# Designing a nanobody against OsmC

The target is the bacterial osmotically inducible protein OsmC. Its site combines two helical stretches with adjoining loops.

Target sequence: MKLFEGNSLKGKVGVYPLTAENLLRIGLALCTYLKLQKGMGEPLLAAKDLNFVTLSISLGFMAGGGNVLREGADVKLKWEPHGEEGRLLIEGMEEYEIKMVESIMFSRYNMPRAEGEEVGKIWIQDSSL

Starting nanobody: QVQLVESGGGLVQAGGSLRLSCAASESIFRLLQIGWFRQAPGPEREFVATIFSDDGSKYYRNSVKGRFTISRDNAKNTVYLQMNNMKPEDTAVYYCAAASLSGSTVSSLKLYWGQGTQVTVSS

The predicted pose of the binder on its target:
Amino acid sequence: MKLFEGNSLKGKVGVYPLTAENLLRIGLALCTYLKLQKGMGEPLLAAKDLNFVTLSISLGFMAGGGNVLREGADVKLKWEPHGEEGRLLIEGMEEYEIKMVESIMFSRYNMPRAEGEEVGKIWIQDSSL
Amino acid sequence: QVQLVESGGGLVQAGGSLRLSCAASESIFRLLQIGWFRQAPGPEREFVATIFSDDGSKYYRNSVKGRFTISRDNAKNTVYLQMNNMKPEDTAVYYCAAASLSGSTVSSLKLYWGQGTQVTVSS
Repeated sequence: MKLFEGNSLKGKVGVYPLTAENLLRIGLALCTYLKLQKGMGEPLLAAKDLNFVTLSISLGFMAGGGNVLREGADVKLKWEPHGEEGRLLIEGMEEYEIKMVESIMFSRYNMPRAEGEEVGKIWIQDSSL
Repeated sequence: QVQLVESGGGLVQAGGSLRLSCAASESIFRLLQIGWFRQAPGPEREFVATIFSDDGSKYYRNSVKGRFTISRDNAKNTVYLQMNNMKPEDTAVYYCAAASLSGSTVSSLKLYWGQGTQVTVSS
């Protein structure tokens, strides 16, 4: 199963593959990859523009125990709207890493979830929200 | 017991070519991906190239595209890295690595590493 072309994912907001449920799974898989294969003890994601797509991914990332910043992380989400559709980019990752994230999503692997205080946080105190 | 063994490293003049081999046990060769990373003086290993076992797709670091080619020989359980038009900045210890993905919640995303082979490109 394939979602991304390189580092980008296109679609209409609210329609598969850009449903909230699927975007949460992308976020969880991204966190899982960074934590377990890249060895990041505290995975970090930057999401400067907080909208339906990037926020849904961010919530999945937090469910894996990762933290989300507006800026300052090497892995970054960018949303480029194009009318009723748009393009999500995951910057700061090689294309093979995106394929690995997809492999985690579509495998039978049960992605670990953080519990209680281990659930990640998002810093949204910037007045630009 | 030996899982990944690199060979083919050495000294080469700038503009020259070198071919690395990574011999893998049958169990490791069947993992999701096998590829190459390198480490110049400094703490971080950087991605060079990898090939996925499921669909044969190949991925390269941008700085080596067009110069390096990864391939696999299923009969020999071996992955190759052909390095052409080499540059001094390619000087590094090159590591073969394989990544697993299993259906277990405990051990799915393990990286297996070889011992490394030195590649030196003289100017």

Numbering runs sequentially along each chain and follows no antibody scheme. Mutations are always in the binder, and each variant is compared with the best design so far, called the parent sequence. All structures and changes in binding here come from computation, not experiment.

## CDR2 and the helix around target Lys99

The first variant changes Leu32 to Pro in CDR1, Asp54 to Glu in CDR2 and Gly103 to Gln in CDR3. Leu32 rests on target Met100, Asp54 forms a salt bridge with target Lys99, and Gly103 grazes target Arg108 and Tyr109. The calculation strongly disfavors the set and finds no reliable pose. Proline may distort CDR1, or the longer acid may misplace its charge, but the effects cannot be separated.

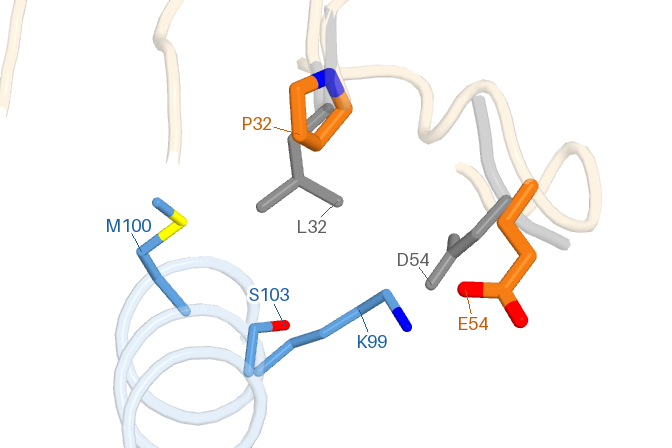
Asp54 to Glu and Leu32 to Pro, overlaid on the parent pose near target Lys99, Met100 and Ser103, with old side chains gray, new ones orange and target residues blue. Here and below, any dashes link polar atoms that lie close in one sampled model; some don't hold up in repeat predictions, and the text doesn't count them.

Another variant alters CDR2 with Thr50 to Lys, Asp54 to Asn and Tyr59 to Met. Thr50 touches target Tyr96, Asp54 pairs with target Lys99, and Tyr59 lies against target Glu95, Tyr96 and Lys99. The result is predicted to be strongly deleterious, with no dependable complex. Removing an acid and adding a base near the target's lysine could both contribute.

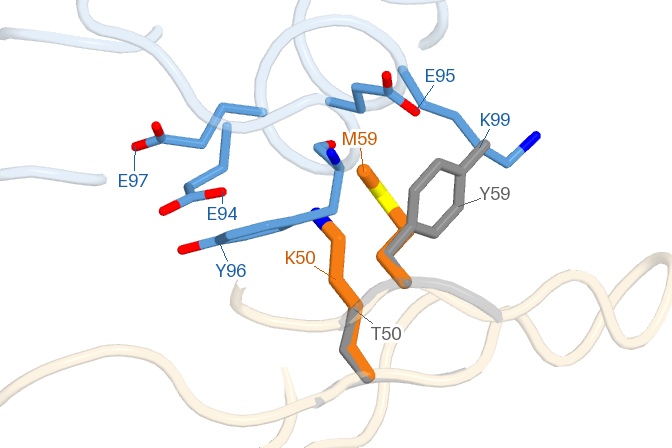
Tyr59 to Met and Thr50 to Lys, overlaid on the parent pose near target Glu95, Tyr96 and Lys99.

Phe52 to Trp enlarges a CDR2 ring that sits against target Tyr96 and Lys99. This mutation alone is strongly disfavored by the calculation, which no longer places the binder with confidence. The space probably suits a phenyl ring but not the bulkier indole.

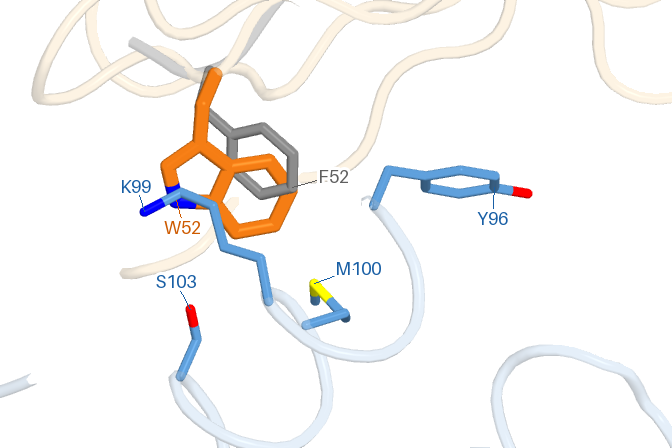
Phe52 to Trp, overlaid on the parent pose near target Tyr96, Lys99 and Met100.

## CDR3 and its neighbors

In CDR3, Ser108 to Arg replaces a residue that only brushes target Tyr109. It is predicted to be deleterious. The arginine just reaches target Leu36, and contacts shift elsewhere: binder Leu32 gains target Ser103 and binder Leu109 gains target Met100, while binder Phe47, Phe52 and Leu101 lose target Glu94, Tyr96 and Ser103, respectively. The long side chain may nudge the binder into a poorer fit.

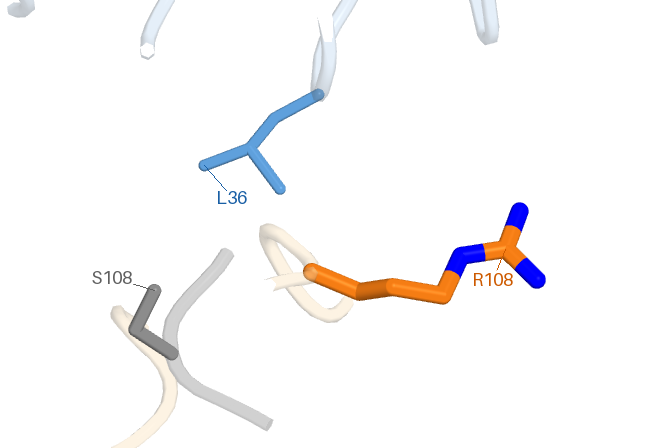
Ser108 to Arg near target Leu36, with the parent overlaid on the new pose.

Ser100 to Leu, Leu101 to Phe and Lys110 to Ser come together in CDR3. Ser100 grazes target Met100, Leu101 meets target Ser103, Ile104, Ser107 and Tyr109, and Lys110 has no stable partner. The calculation favors this variant, which becomes the parent sequence. Phe101 lies against target Ser107 and Tyr109, while binder Leu100 and Ser110 make no lasting contact. Binder Leu32 gains target Ser103, and binder Leu111 leaves target Gln37. Aromatic packing against the tyrosine is a plausible benefit, though it is not isolated.

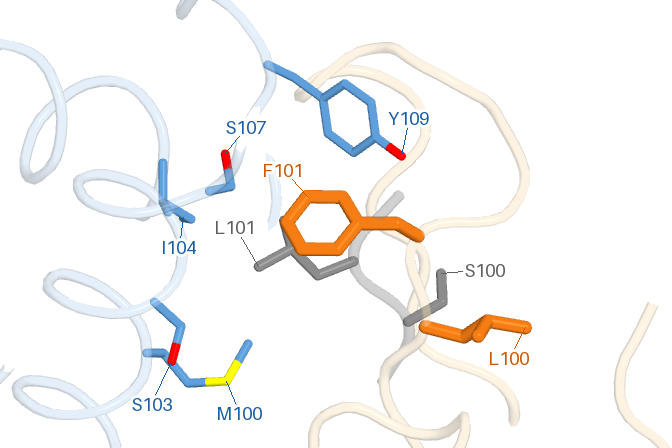
Leu101 to Phe and Ser100 to Leu near target Met100, Ser107 and Tyr109.

The next variant combines Tyr59 to Leu, Phe101 to Trp and Gly103 to Tyr. Tyr59 covers target Glu95, Tyr96 and Lys99, Phe101 meets target Ser107 and Tyr109, and Gly103 skims that same Tyr109. The predicted effect is strongly deleterious, and the pose becomes uncertain. Added bulk may crowd the target loop, or the loss of the CDR2 ring may be enough.

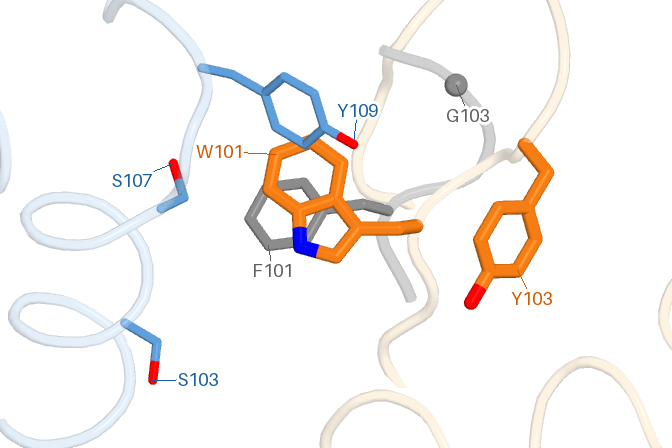
Phe101 to Trp and Gly103 to Tyr, overlaid on the parent pose near target Ser107 and Tyr109.

## Around target Met100

Phe29 to Ser and Gln33 to Ser in CDR1 accompany Ala99 to Val in CDR3. Phe29 has no steady partner, Gln33 rests on target Met100, and Ala99 just reaches it. The combination is predicted to be beneficial and is carried forward as the parent sequence. Val99 packs against target Leu36 and Met100, Ser33 only grazes the methionine, and Ser29 stays clear. Valine may fill a hydrophobic gap, although either serine could share the credit.

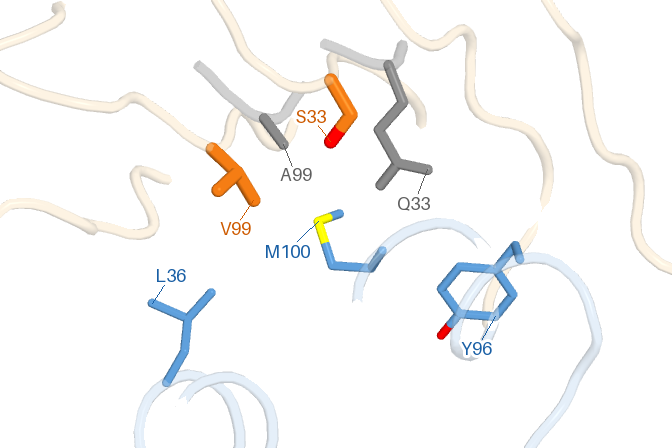
Ala99 to Val and Gln33 to Ser near target Leu36, Tyr96 and Met100.

Ser33 to Glu, Phe52 to His and Ser108 to Gly span all three CDRs. The serines lightly touch target Met100 and Tyr109, respectively, while Phe52 now lies on target Lys99 and Met100. This set is strongly disfavored by the calculation, with no credible pose. A charge and a more polar ring may both suit the methionine's surroundings poorly.

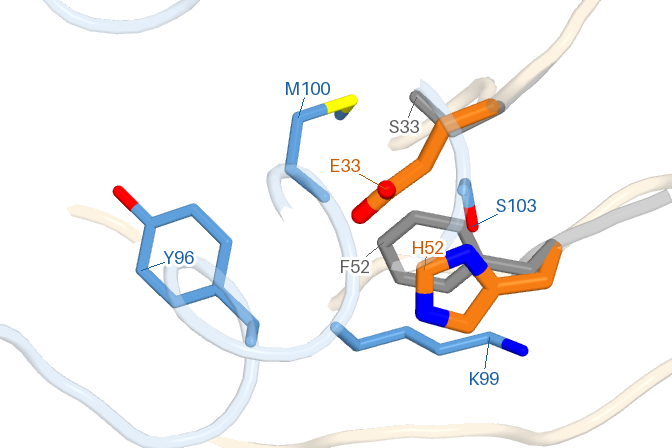
Phe52 to His and Ser33 to Glu, overlaid on the parent pose near target Tyr96, Lys99 and Met100.

Leu32 to Trp changes the CDR1 residue that contacts target Met100 and Ser103. The prediction is that it is deleterious. The indole meets target Ser103, Ile104 and Ser107 but leaves Met100, and binder Leu109 trades target Leu36 for Gln37. Reaching farther along the target apparently does not repay the lost hydrophobic contacts.

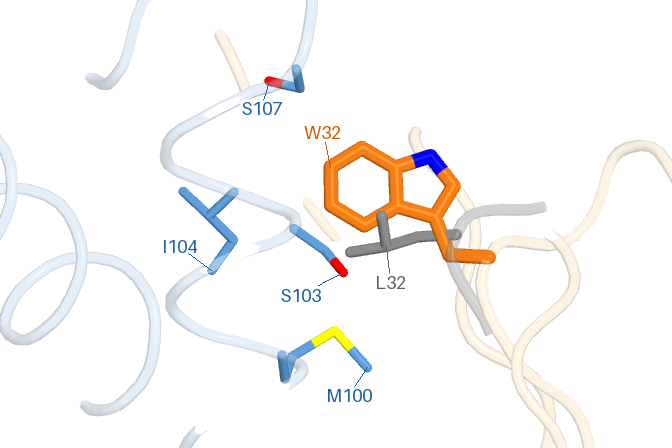
Leu32 to Trp near target Met100, Ser103, Ile104 and Ser107.

Arg30 to Asn in CDR1 is joined by two reversions, Val99 to Ala and Ser110 to Lys. Arg30 has no stable contact, Val99 sits against target Leu36 and Met100, and Ser110 brushes that leucine. Together they are predicted to be roughly neutral, so the parent sequence stays. Ala99 only grazes target Met100, Asn30 and Lys110 find no steady partner, and binder Leu109 loses target Leu36. Binder Val106, however, gains target Tyr109, Met111 and Pro112, which may offset the losses.

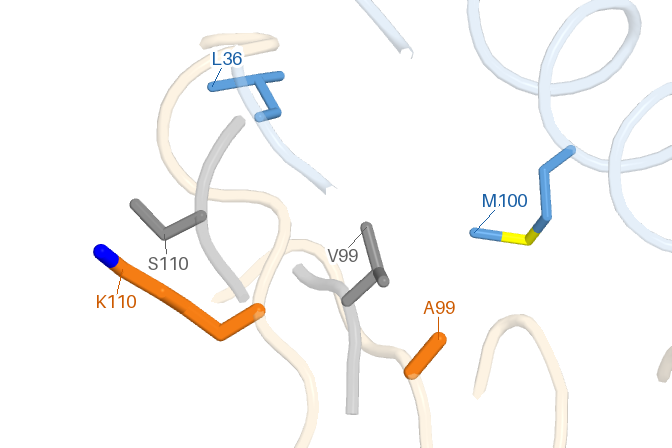
Val99 to Ala and Ser110 to Lys near target Leu36 and Met100.

Leu32 to Tyr again replaces the leucine resting on target Met100 and Ser103. The calculation disfavors it strongly. Tyr32 touches target Ser103 and Ser107 and, like tryptophan, abandons the methionine, suggesting that leucine's shape matters here. The contacts do not clearly explain why tyrosine fares worse than the larger ring.

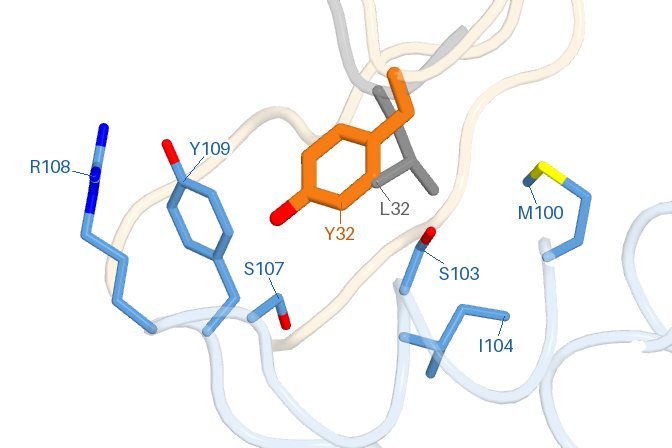
Leu32 to Tyr near target Met100, Ser103 and Ser107.

## Target Leu36 and the Tyr109 loop

Leu111 to Glu puts an acid at a CDR3 position that now contacts target Leu36. The mutation is favored by the calculation and enters the parent sequence. Glu111 keeps that contact, binder Asp54 gains a hydrogen bond to target Ser103, and binder Leu109 packs against target Thr32. The glutamate makes no salt bridge, so the benefit may be indirect, through a small change in how the binder sits.

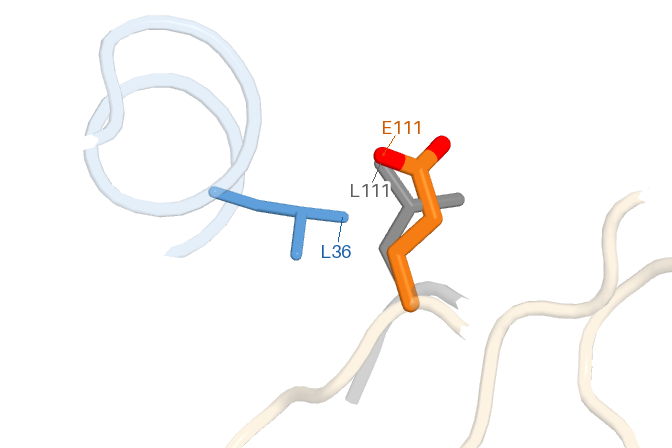
Leu111 to Glu beside target Leu36.

Val99 to Ala, Leu100 to Ser and Phe101 to Leu restore a stretch of the starting CDR3. Val99 touches target Leu36 and Met100, Leu100 has no steady partner, and Phe101 now covers target Ile104, Ser107 and Tyr109. The reversal is predicted to be strongly deleterious. Ala99 keeps only target Met100, Leu101 keeps only target Tyr109, Ser100 stays clear, and binder Asp54 loses its hydrogen bond. Since Ala99 is tolerated in an earlier combination, positions 100 and 101 may matter more, though the backgrounds differ.

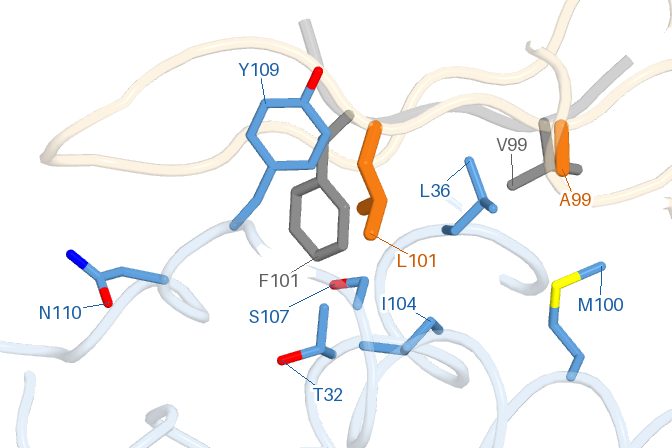
Phe101 to Leu and Val99 to Ala near target Leu36, Met100, Ile104 and Tyr109.

Asp54 to Ser and Tyr59 to Asp are combined with Ser107 to Phe in CDR3. Asp54 engages target Lys99 and Ser103, Tyr59 covers target Glu95, Tyr96 and Lys99, and binder Ser107 rests on target Tyr109. The calculation strongly disfavors the variant and yields no trustworthy pose. Losing the salt bridge and placing an acid near target Glu95 are plausible costs, which obscure the phenylalanine's own effect.

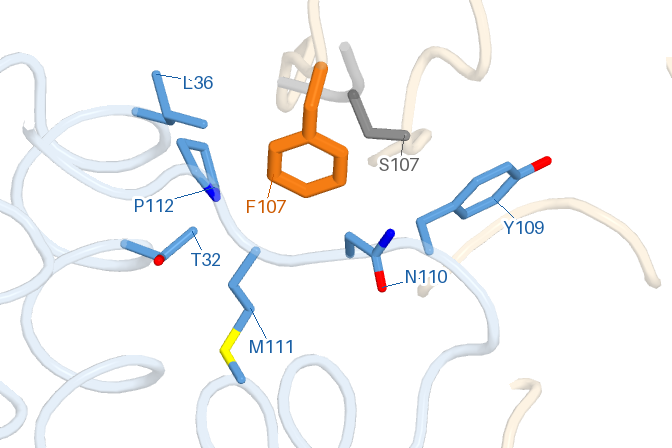
Ser107 to Phe, overlaid on the parent pose near target Tyr109, Met111 and Pro112.

On its own, Ser107 to Arg lengthens that binder side chain beside target Tyr109. It is predicted to make little difference and is not kept. Arg107 maintains the tyrosine contact, while binder Asp54 loses its hydrogen bond to target Ser103. The position seems to have room, and that bond appears dispensable here.

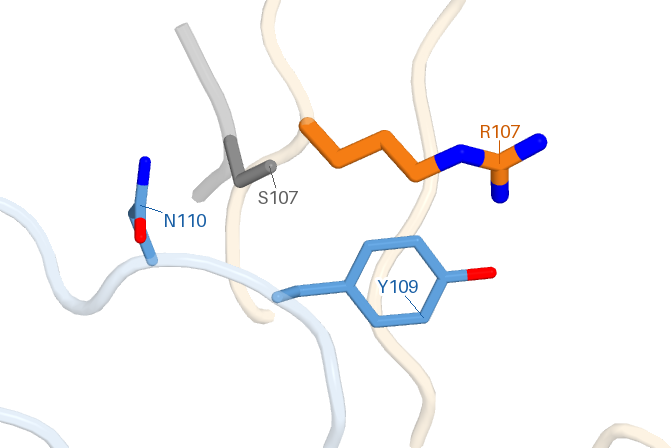
Ser107 to Arg near target Tyr109 and Asn110.

Tyr59 to Ser, Phe101 to Gly and Leu109 to Val all shrink side chains. Tyr59 lies on target Glu95, Tyr96 and Lys99, Phe101 on target Ile104, Ser107 and Tyr109, and Leu109 on target Thr32, Leu36 and Ile104. The change is predicted to be strongly deleterious, with no reliable pose. Too much packing surface is probably removed at once.

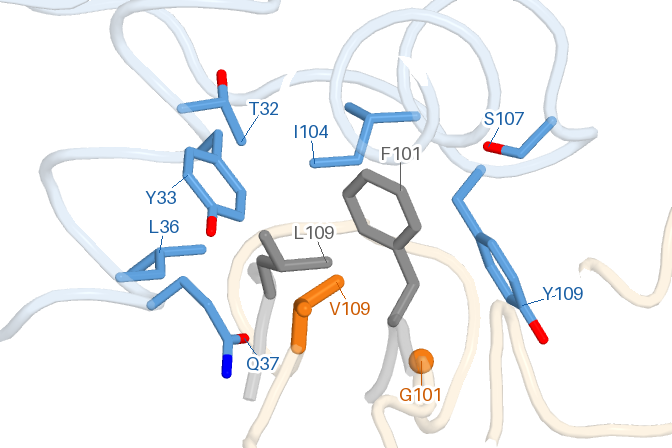
Phe101 to Gly and Leu109 to Val, overlaid on the parent pose near target Leu36, Ile104 and Tyr109.

## The interface as a whole

The best design is the Leu111 to Glu variant, which also carries Ser29, Ser33, Val99, Leu100, Phe101 and Ser110. The calculation favors it strongly over the start and models its interface confidently.

Final sequence: QVQLVESGGGLVQAGGSLRLSCAASESISRLLSIGWFRQAPGPEREFVATIFSDDGSKYYRNSVKGRFTISRDNAKNTVYLQMNNMKPEDTAVYYCAAVLFSGSTVSSLSEYWGQGTQVTVSS

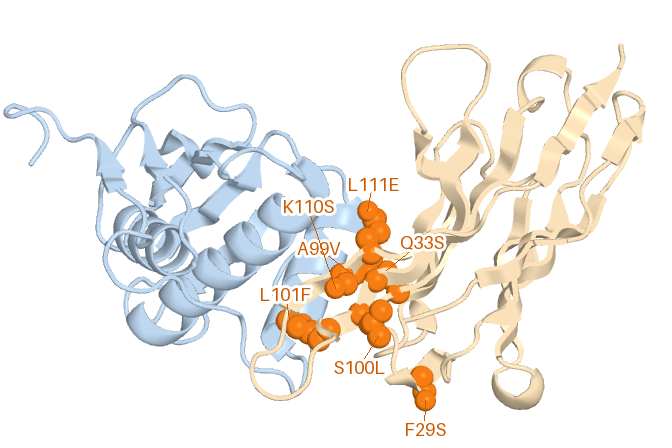
The final complex, with the target pale blue, the binder pale orange and side chains that differ from the start as orange spheres.

Around target Tyr96 and Lys99, the predictions favor a largely aromatic surface from binder Phe37, Phe47, Thr50, Phe52 and Tyr59, with the acids Asp54 and Asp55 pairing with the lysine. Every variant altering Asp54 or Tyr59 is disfavored, though always alongside other mutations.

Across target Leu36, Met100, Ile104 and Tyr109, they favor fitted hydrophobic side chains: binder Leu32, Phe101 and Leu109, with weaker evidence for Val99. At binder position 111 they prefer glutamate to leucine, and position 107 tolerates serine or arginine. They argue against tryptophan at binder position 52, tryptophan or tyrosine at 32, arginine at 108, and shrinking several packing residues together.